Mutating a nanobody against an ABM domain-containing protein

The target was an ABM domain-containing protein: MIVTVFRSRLNPGAQEEYGPMAKHMSELVQSIAGYISHKGFVAEDGERVTIVEFESEEALREWRIHPDHAKAKRRGIESFFSDYKFQICNVIRERNWTARSRDPASV

The starting nanobody, numbered sequentially along its chain, was: QVQLQESGGGLVQAGGSLRLSCAASGNVSSIIAMGWYRQAPGKERELVASIYSDGRTNYADSVKGRFTISRDNAKNTVYLQMNSLKPEDTAVYYCAALALLGRGAEYYGGGEYDYWGQGTQVTVSS

Predicted starting complex, target first:
Amino acid sequence: MIVTVFRSRLNPGAQEEYGPMAKHMSELVQSIAGYISHKGFVAEDGERVTIVEFESEEALREWRIHPDHAKAKRRGIESFFSDYKFQICNVIRERNWTARSRDPASV
Amino acid sequence: QVQLQESGGGLVQAGGSLRLSCAASGNVSSIIAMGWYRQAPGKERELVASIYSDGRTNYADSVKGRFTISRDNAKNTVYLQMNSLKPEDTAVYYCAALALLGRGAEYYGGGEYDYWGQGTQVTVSS
């Protein structure tokens, strides 16, 4: 399983164009065979982190080479982001846990 | 809400200097970055310089070494010191702010909003 971690900061004035483009990319990435999930976060100082999960490096490659994604990346680097850091990670271990057991008498 | 008030534009000869000011008011504690854009007639608006709440700055290549962005937190004011001005620096200069006012629902979003000043004209004569 591959996890990508994209950390960035937006330039002032970039949100108007960034928002719609990011929504489009969110819809597009879900169409990639081997896509698992994605989630975005914004820290209180304005730093953004987007985490995307893929089944394999091949699924990640299909996302990386997608023409619309490549175009959006160029636009972001040229105009939207003051800085960014991108990491591609292989998951060594994973554990999923849910804090609540369901009571058999409730749904 | 954030309001931005620019000042300091005008006419200057090539090689001269100007200092632009942008005073922020309203919900100023929500501001995480401020910056300056410029737009010449018939051209796209371009980012000139920006400053984040942690002091990080960025500059367009065309202005590096000539322009300096700075911030006075006590006055909630951002300045653009413009030195060695050239005729190609002639434009309307806009102050912009990025504020964090809550959480957005978008993939890359997070409750961030842009605010803009009304612009100030800078004219550099040859």
């Amino acid at each position: 399983m591959i996890v990508t971690v994209f950390r960035s900061r937006l330039n002032p004035g970039a949100q108007e164009e960034y928002g719609p483009m990011a929504k489009h990319m969110s819809e597009l990435v879900q169409s990639i065979a081997g896509y698992i999930s994605h989630k975005g976060f914004v820290a209180e100082d304005g730093e953004r982190v987007t985490i995307v999960e893929f089944e394999s490096e091949e699924a990640l490659r299909e996302w990386r080479i997608h023409p619309d994604h490549a175009k959006a990346k160029r636009r972001g680097i040229e105009s939207f982001f003051s800085d960014y850091k991108f990491q591609i990670c292989n998951v060594i271990r994973e554990r999923n846990w849910t804090a609540r057991s369901r009571d058999p008498a409730s749904v | 809400q954030v309001q931005l008030q620019e000042s300091g534009g005008g006419l200057v000869q090539a090689g001269g200097s100007l200092r632009l000011s942008c005073a922020a008011s309203g919900n100023v504690s929500s501001i995480i970055a401020m910056g300056w854009y410029r737009q010449a007639p018939g051209k796209e608006r371009e980012l000139v310089a920006s400053i984040y709440s942690d002091g990080r700055t960025n500059y367009a290549d065309s202005v590096k070494g000539r322009f300096t962005i700075s911030r006075d937190n006590a006055k909630n004011t951002v300045y653009l010191q413009m030195n060695s001005l050239k005729p190609e620096d002639t434009a309307v200069y806009y102050c912009a702010a990025l504020a964090l006012l809550g959480r957005g629902a978008e993939y890359y979003g997070g409750g961030e909003y842009d605010y803009w000043g009304q612009g100030t004209q800078v004219t550099v004569s040859s």

Every structure and outcome here was computed by prediction, and none was measured in an experiment.

The first mutant combined E112Q and D114N in the binder's CDR3. Glu112 had formed a salt bridge with target Arg48, while Asp114 had hydrogen bonded to the target backbone at Gly13, Gln15 and Glu16. When we introduced both, what we saw was far looser predicted binding. No reliable complex emerged, so neither mutation could be singled out, and the starting design remained the parent sequence.

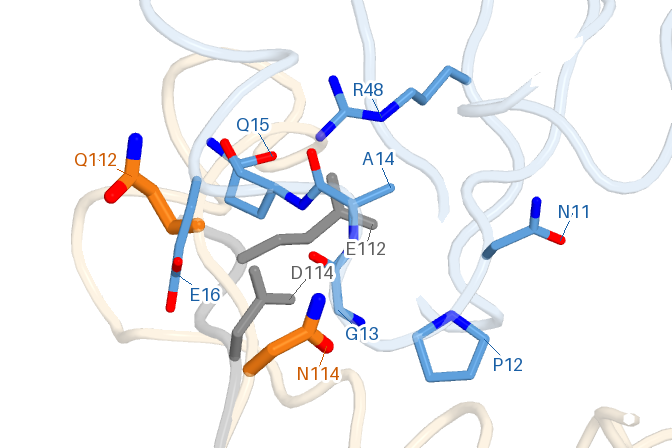
D114N and E112Q are overlaid on the parent's pose near target Gly13, Gln15 and Arg48, with old side chains gray, new ones orange and target residues blue. Dashes in these pictures mark polar contacts in a single prediction; the text counts only contacts that most of the models share.

Next came Y107H and D114Y. Binder Tyr107 had only grazed target Gly40, whereas Asp114 had sat against target Gly13. Judged against the parent sequence, the modelled hold was far looser. Its placement was uncertain, but a tyrosine ring may have been too large to sit so near the target backbone.

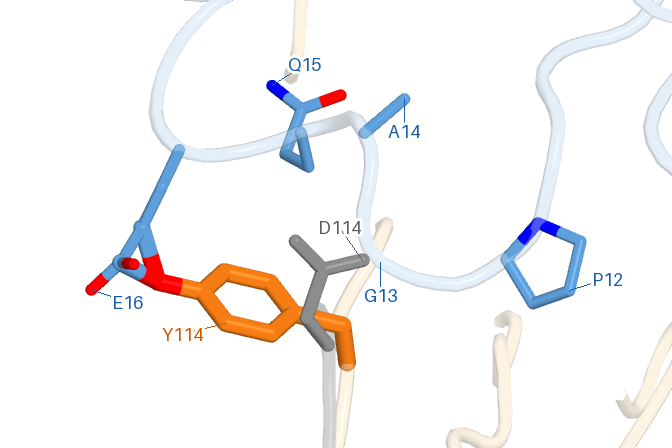
D114Y is shown beside target Pro12 through Glu16.

Y108N, G110Q and D114W changed the same loop. Besides Asp114's backbone bonds, they affected Tyr108, which had rested on target Tyr18, Ala22 and Thr50, and Gly110, which had brushed target Val42. The computed verdict was greatly reduced binding, without a dependable structure. Lost aromatic packing at 108 and added bulk elsewhere were both plausible causes.

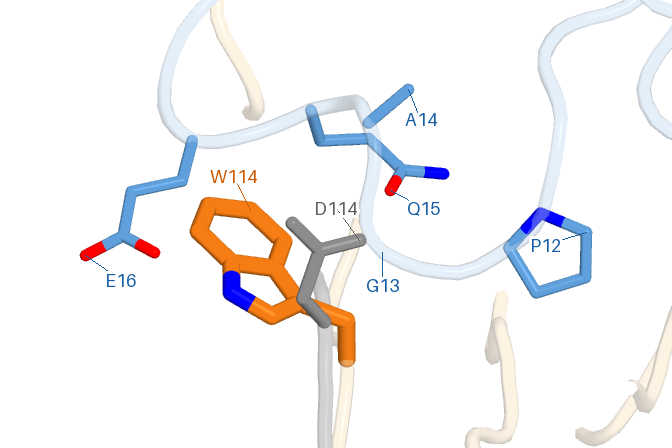
D114W is shown with target Gly13, Gln15 and Glu16.

A33M in CDR1 came with E106Q and Y107A in CDR3. Ala33 had lain against target Pro12, Glu106 had lacked a steady partner, and Tyr107 had skimmed target Gly40. Predicted target binding was sharply diminished. The nanobody could not be placed with confidence, leaving crowding of Pro12 by methionine only a guess.

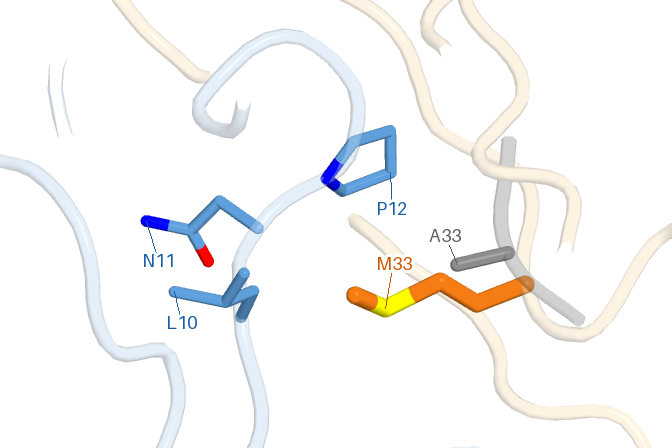
A33M is shown with target Leu10, Asn11 and Pro12.

Y52L in CDR2 was paired with E112Q. Tyr52 had contacted target Arg9 and hydrogen bonded to the backbone of Leu10, and Glu112 had paired with target Arg48. Introducing them gave tighter predicted binding, and this mutant became the parent sequence. Leu52 made only faint contacts, but Gln112 hydrogen bonded to target Arg48 and the Gly46 backbone and lay against Gln15. Nearby, binder Tyr107, Tyr108 and Gly109 gained contacts with target Gly40, Lys23 and Arg48, respectively. An amide can both donate and accept hydrogen bonds, which may have reseated CDR3, although neither mutation was tested alone.

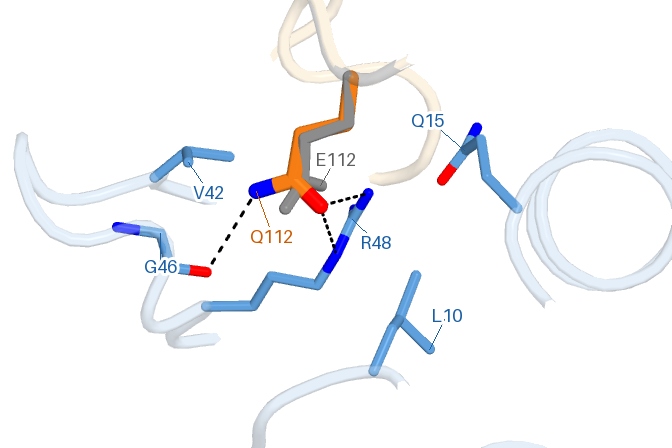
E112Q is shown with target Gln15, Gly46 and Arg48.

L100F and D114E lengthened two binder side chains, Leu100 against target Glu44 and Asp114 against the backbone around target Gly13. Compared with the new parent sequence, the predicted hold was looser. Phe100 still met Glu44, and Glu114 kept backbone bonds but now pressed against the like-charged target Glu16. Binder Tyr37 lost target Pro12, and binder Leu98 lost target Leu10. Charge repulsion or a shift in this patch may have been responsible.

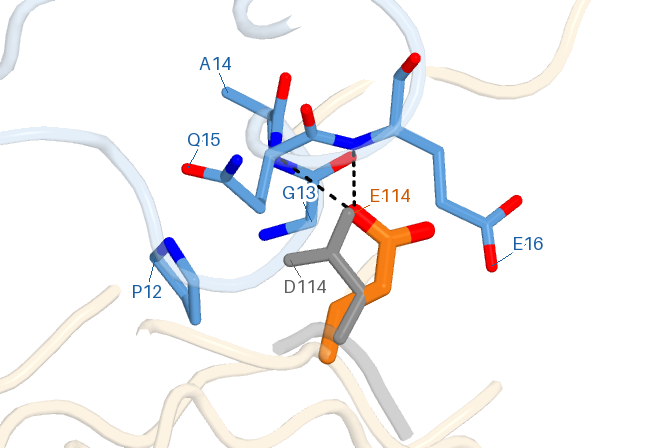
D114E is shown with target Gly13 through Glu16.

S50H, G110D and Q112Y followed. Ser50 in CDR2 had touched target Pro12, Gly110 had lain near target Val42, and Gln112 had linked target Gly46 and Arg48. The predicted verdict was much reduced binding. No trustworthy arrangement was found, and any of the three larger side chains could have interfered.

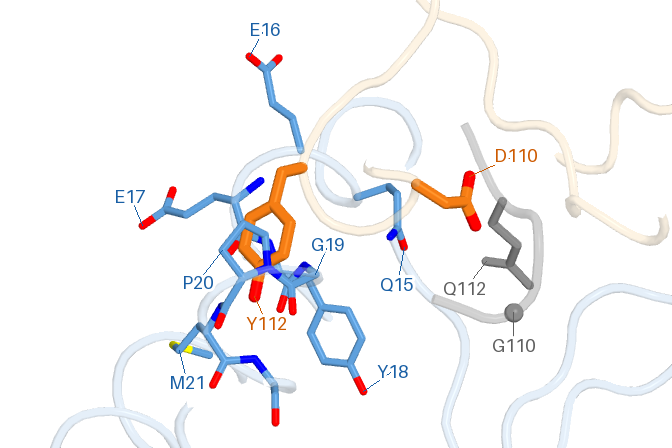
Q112Y and G110D are overlaid on the parent's pose beside target Gln15 through Ala22.

S50H was then combined with G110Y, replacing the same small binder residues beside target Pro12 and Val42. Modelled binding was greatly diminished, with no settled complex. Gln112 was intact here, which suggested that a ring was hard to accommodate at one or both sites.

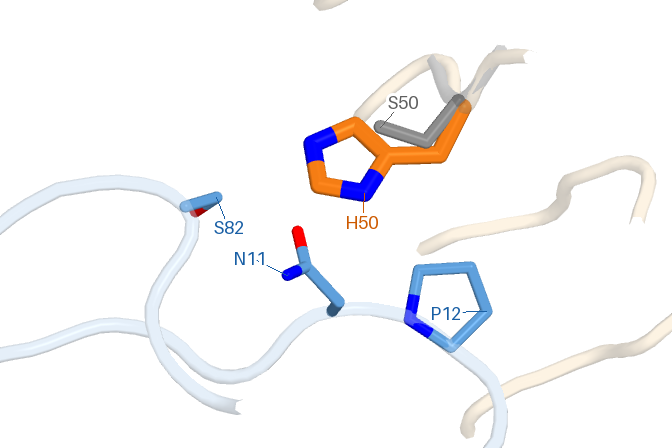
S50H is overlaid on the parent's pose near target Asn11, Pro12 and Ser82.

Another mutant carried L52H and D114Q. Leu52 had lightly touched target Arg9, Ser82 and Asp83, and Asp114 had bonded to the target backbone. With these introduced, we saw far looser computed binding. The new contacts could not be established, though glutamine may have been too long to reproduce aspartate's geometry.

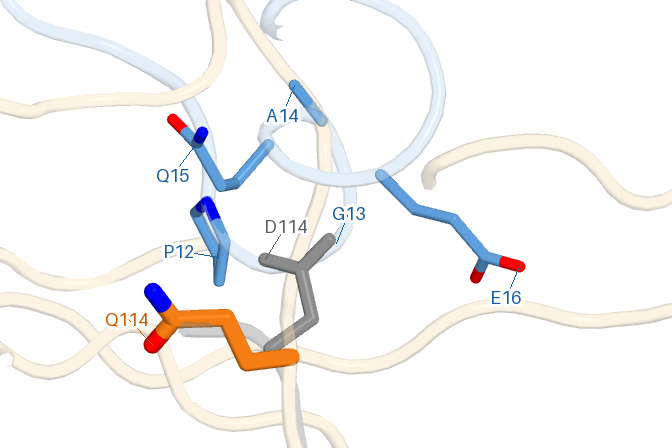
D114Q is overlaid on the parent's pose beside target Pro12 through Glu16.

Y108F and G110F put two phenylalanines into CDR3. Tyr108 had lain along a target helix at Ala22, Lys23 and Ser26, and Gly110 had grazed target Val42. Against the parent sequence, the modelled grip was weaker. Phe108 touched target Ala22 and Thr50, while Phe110 still hardly reached Val42. Binder Tyr107 lost target Gly40, and binder Gly109 lost its bond to target Arg48. Losing either the hydroxyl or glycine's flexibility probably shifted the loop.

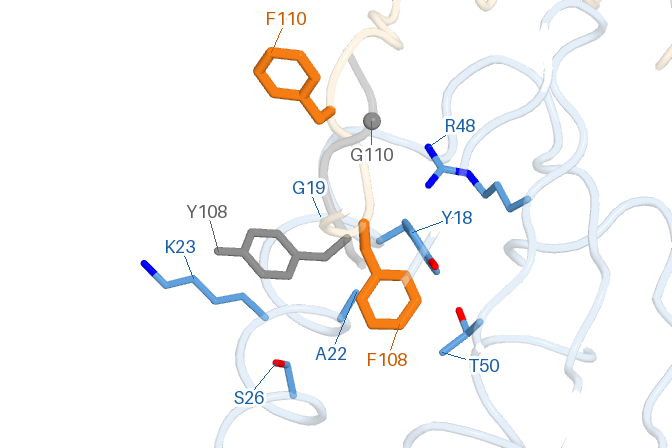
Y108F and G110F are shown with target Ala22, Lys23, Arg48 and Thr50.

Y107N and G110S replaced binder Tyr107, by now resting on target Gly40 and Thr50, and Gly110 near target Val42. The verdict was a large reduction in predicted binding. There was no credible complex to inspect, but the loop may have needed the ring at 107, a backbone shape easiest for glycine at 110, or both.

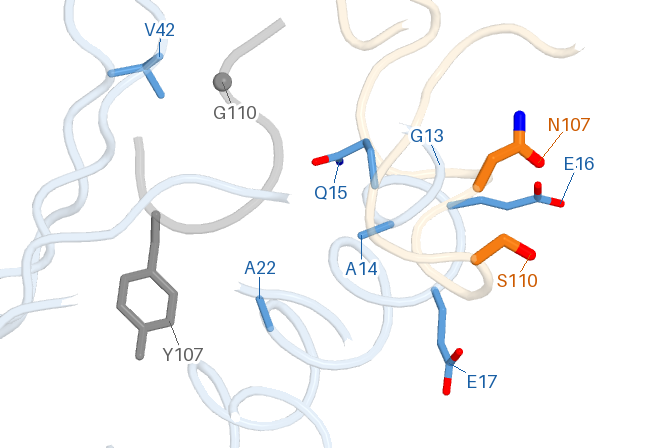
Y107N and G110S are overlaid on the parent's pose with target Gln15, Ala22 and Val42.

A33V and D114L altered the binder's Ala33 contact with target Pro12 and its Asp114 bonds to the adjoining backbone. Target binding was predicted to be severely diminished, and the binding position was unresolved. Leucine's side chain cannot form hydrogen bonds, a likely cost, and valine may also have crowded the proline.

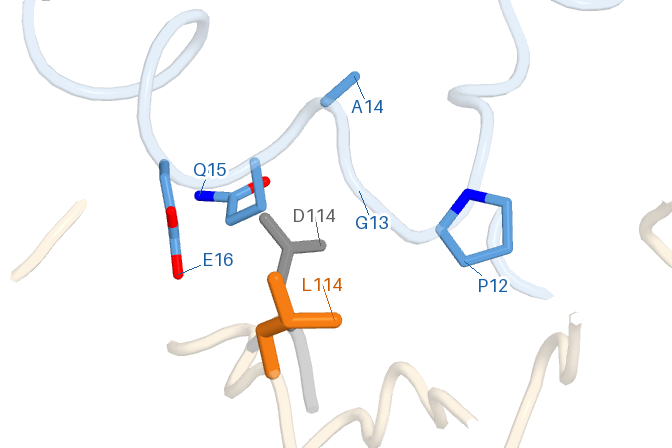
D114L is shown with target Pro12, Gly13 and Gln15.

L52Y restored the original CDR2 tyrosine alongside Y113I and D114T. Leu52 had scarcely met the target, Tyr113 had made no lasting contact, and Asp114 had bonded to the backbone close to the negative charge of target Glu16. Introducing the three tightened predicted binding, and they passed into the parent sequence. Tyr52 regained target Arg9 and Leu10, Ile113 brushed target Gln15, and Thr114 hydrogen bonded to the target backbone at Pro12 and Gln15. Binder Tyr37 moved its bond from target Pro12 to Gly13, and binder Tyr108 gained one to the backbone of target His38. Threonine plausibly offered short-reach hydrogen bonding without charge repulsion, but its share could not be separated from the others.

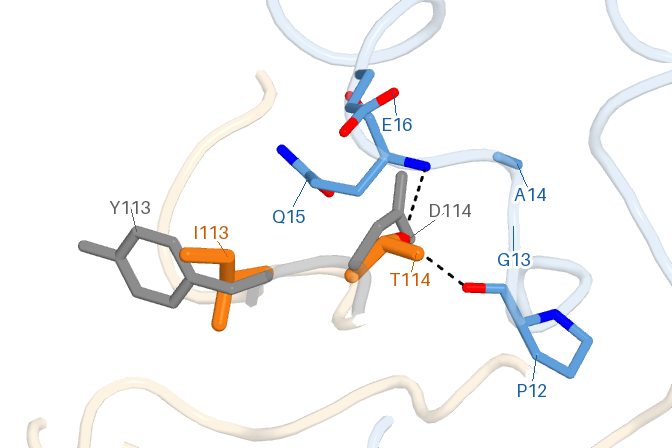
D114T and Y113I are shown beside target Pro12 through Glu16.

L100F was next paired with A105I. Binder Leu100 had leaned on target Glu44, and Ala105 had had no regular partner. Judged against the updated parent sequence, the computed hold was far looser. Phe100 spread over target Val42, Ala43 and Glu44, while Ile105 found no steady contact. Binder Tyr108 lost its bond to target His38, as did binder Gly110 to target Arg48. The added bulk may have displaced CDR3 at a cost that outweighed the extra packing.

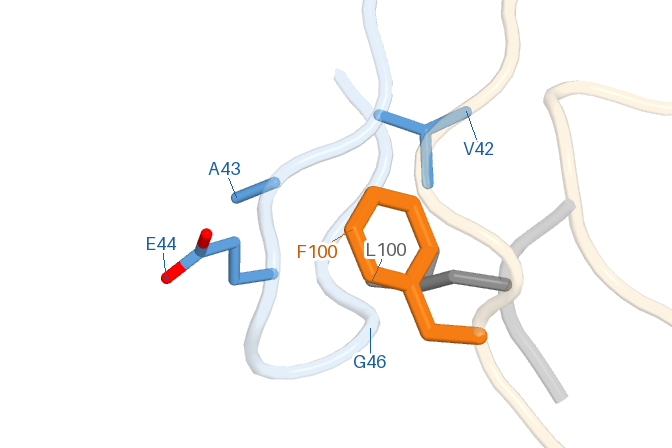
L100F is shown with target Val42, Ala43 and Glu44.

I32V and A105V placed valines in CDR1 and CDR3. Ile32 had touched target Gly46, whereas Ala105 had remained unengaged. The modelled verdict was improved binding, and both mutations were kept. Val32 contacted target Asp45 as well as Gly46, and Val105 settled against Lys39 and Phe41 on a target strand. A compact hydrophobic group probably suited that ring and the lysine's hydrocarbon stem, though either valine could have supplied the gain.

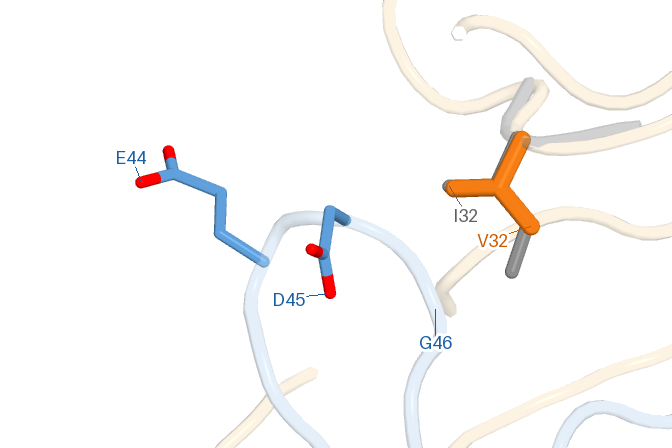
I32V is shown with target Glu44, Asp45 and Gly46.

L98V and G109V changed binder Leu98, which had covered target Pro12, and Gly109, whose backbone had bonded to target Gln15. In this mutant, predicted binding was heavily diminished, and no reliable structure remained. Val98 may have fallen short of the proline, or Val109 may have strained the loop.

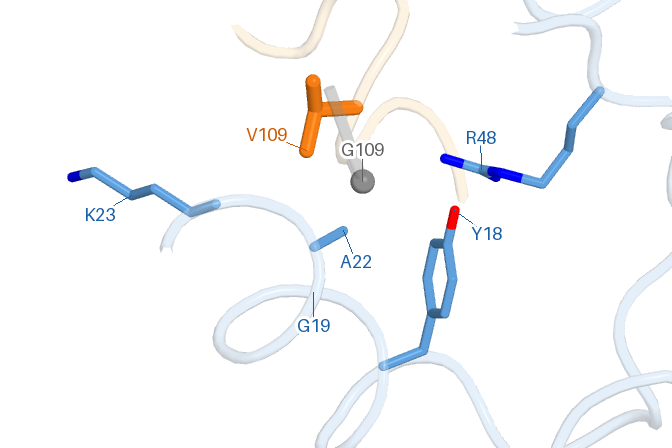
G109V is shown with target Tyr18, Gly19, Ala22 and Arg48.

The best design overall carried I32V, A105V, E112Q, Y113I and D114T. It was predicted to bind far better than the start, with moderate confidence in its modelled interface.

Its sequence was: QVQLQESGGGLVQAGGSLRLSCAASGNVSSIVAMGWYRQAPGKERELVASIYSDGRTNYADSVKGRFTISRDNAKNTVYLQMNSLKPEDTAVYYCAALALLGRGVEYYGGGQITYWGQGTQVTVSS

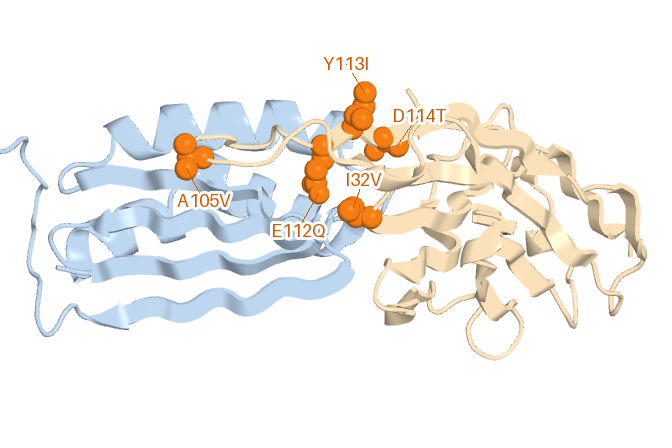
The whole final complex is shown with the target pale blue, the binder pale orange and the side chains changed from the start as orange spheres.

The predictions favored a binder that closely surrounded the target's Pro12 and Gly13 loop with Tyr37, Ser50, Ala96, Leu98 and Trp116, and met the backbone there with a short hydrogen-bonding side chain at 114, threonine in the best design. They also favored glutamine at 112 for target Gly46 and Arg48, valine at 32 for target Asp45 and Gly46, valine at 105 for target Lys39 and Phe41, and tyrosine at 108 for target Ser26 and His38. Because mutations always came in groups, each preference was tentative. On that evidence, the binder changes to avoid were enlarging Ala33 or Ser50, putting phenylalanine at 100, removing Tyr107 or Tyr108, replacing Gly109 or Gly110, and giving position 114 an amide, a longer acid or a bulky hydrophobic side chain.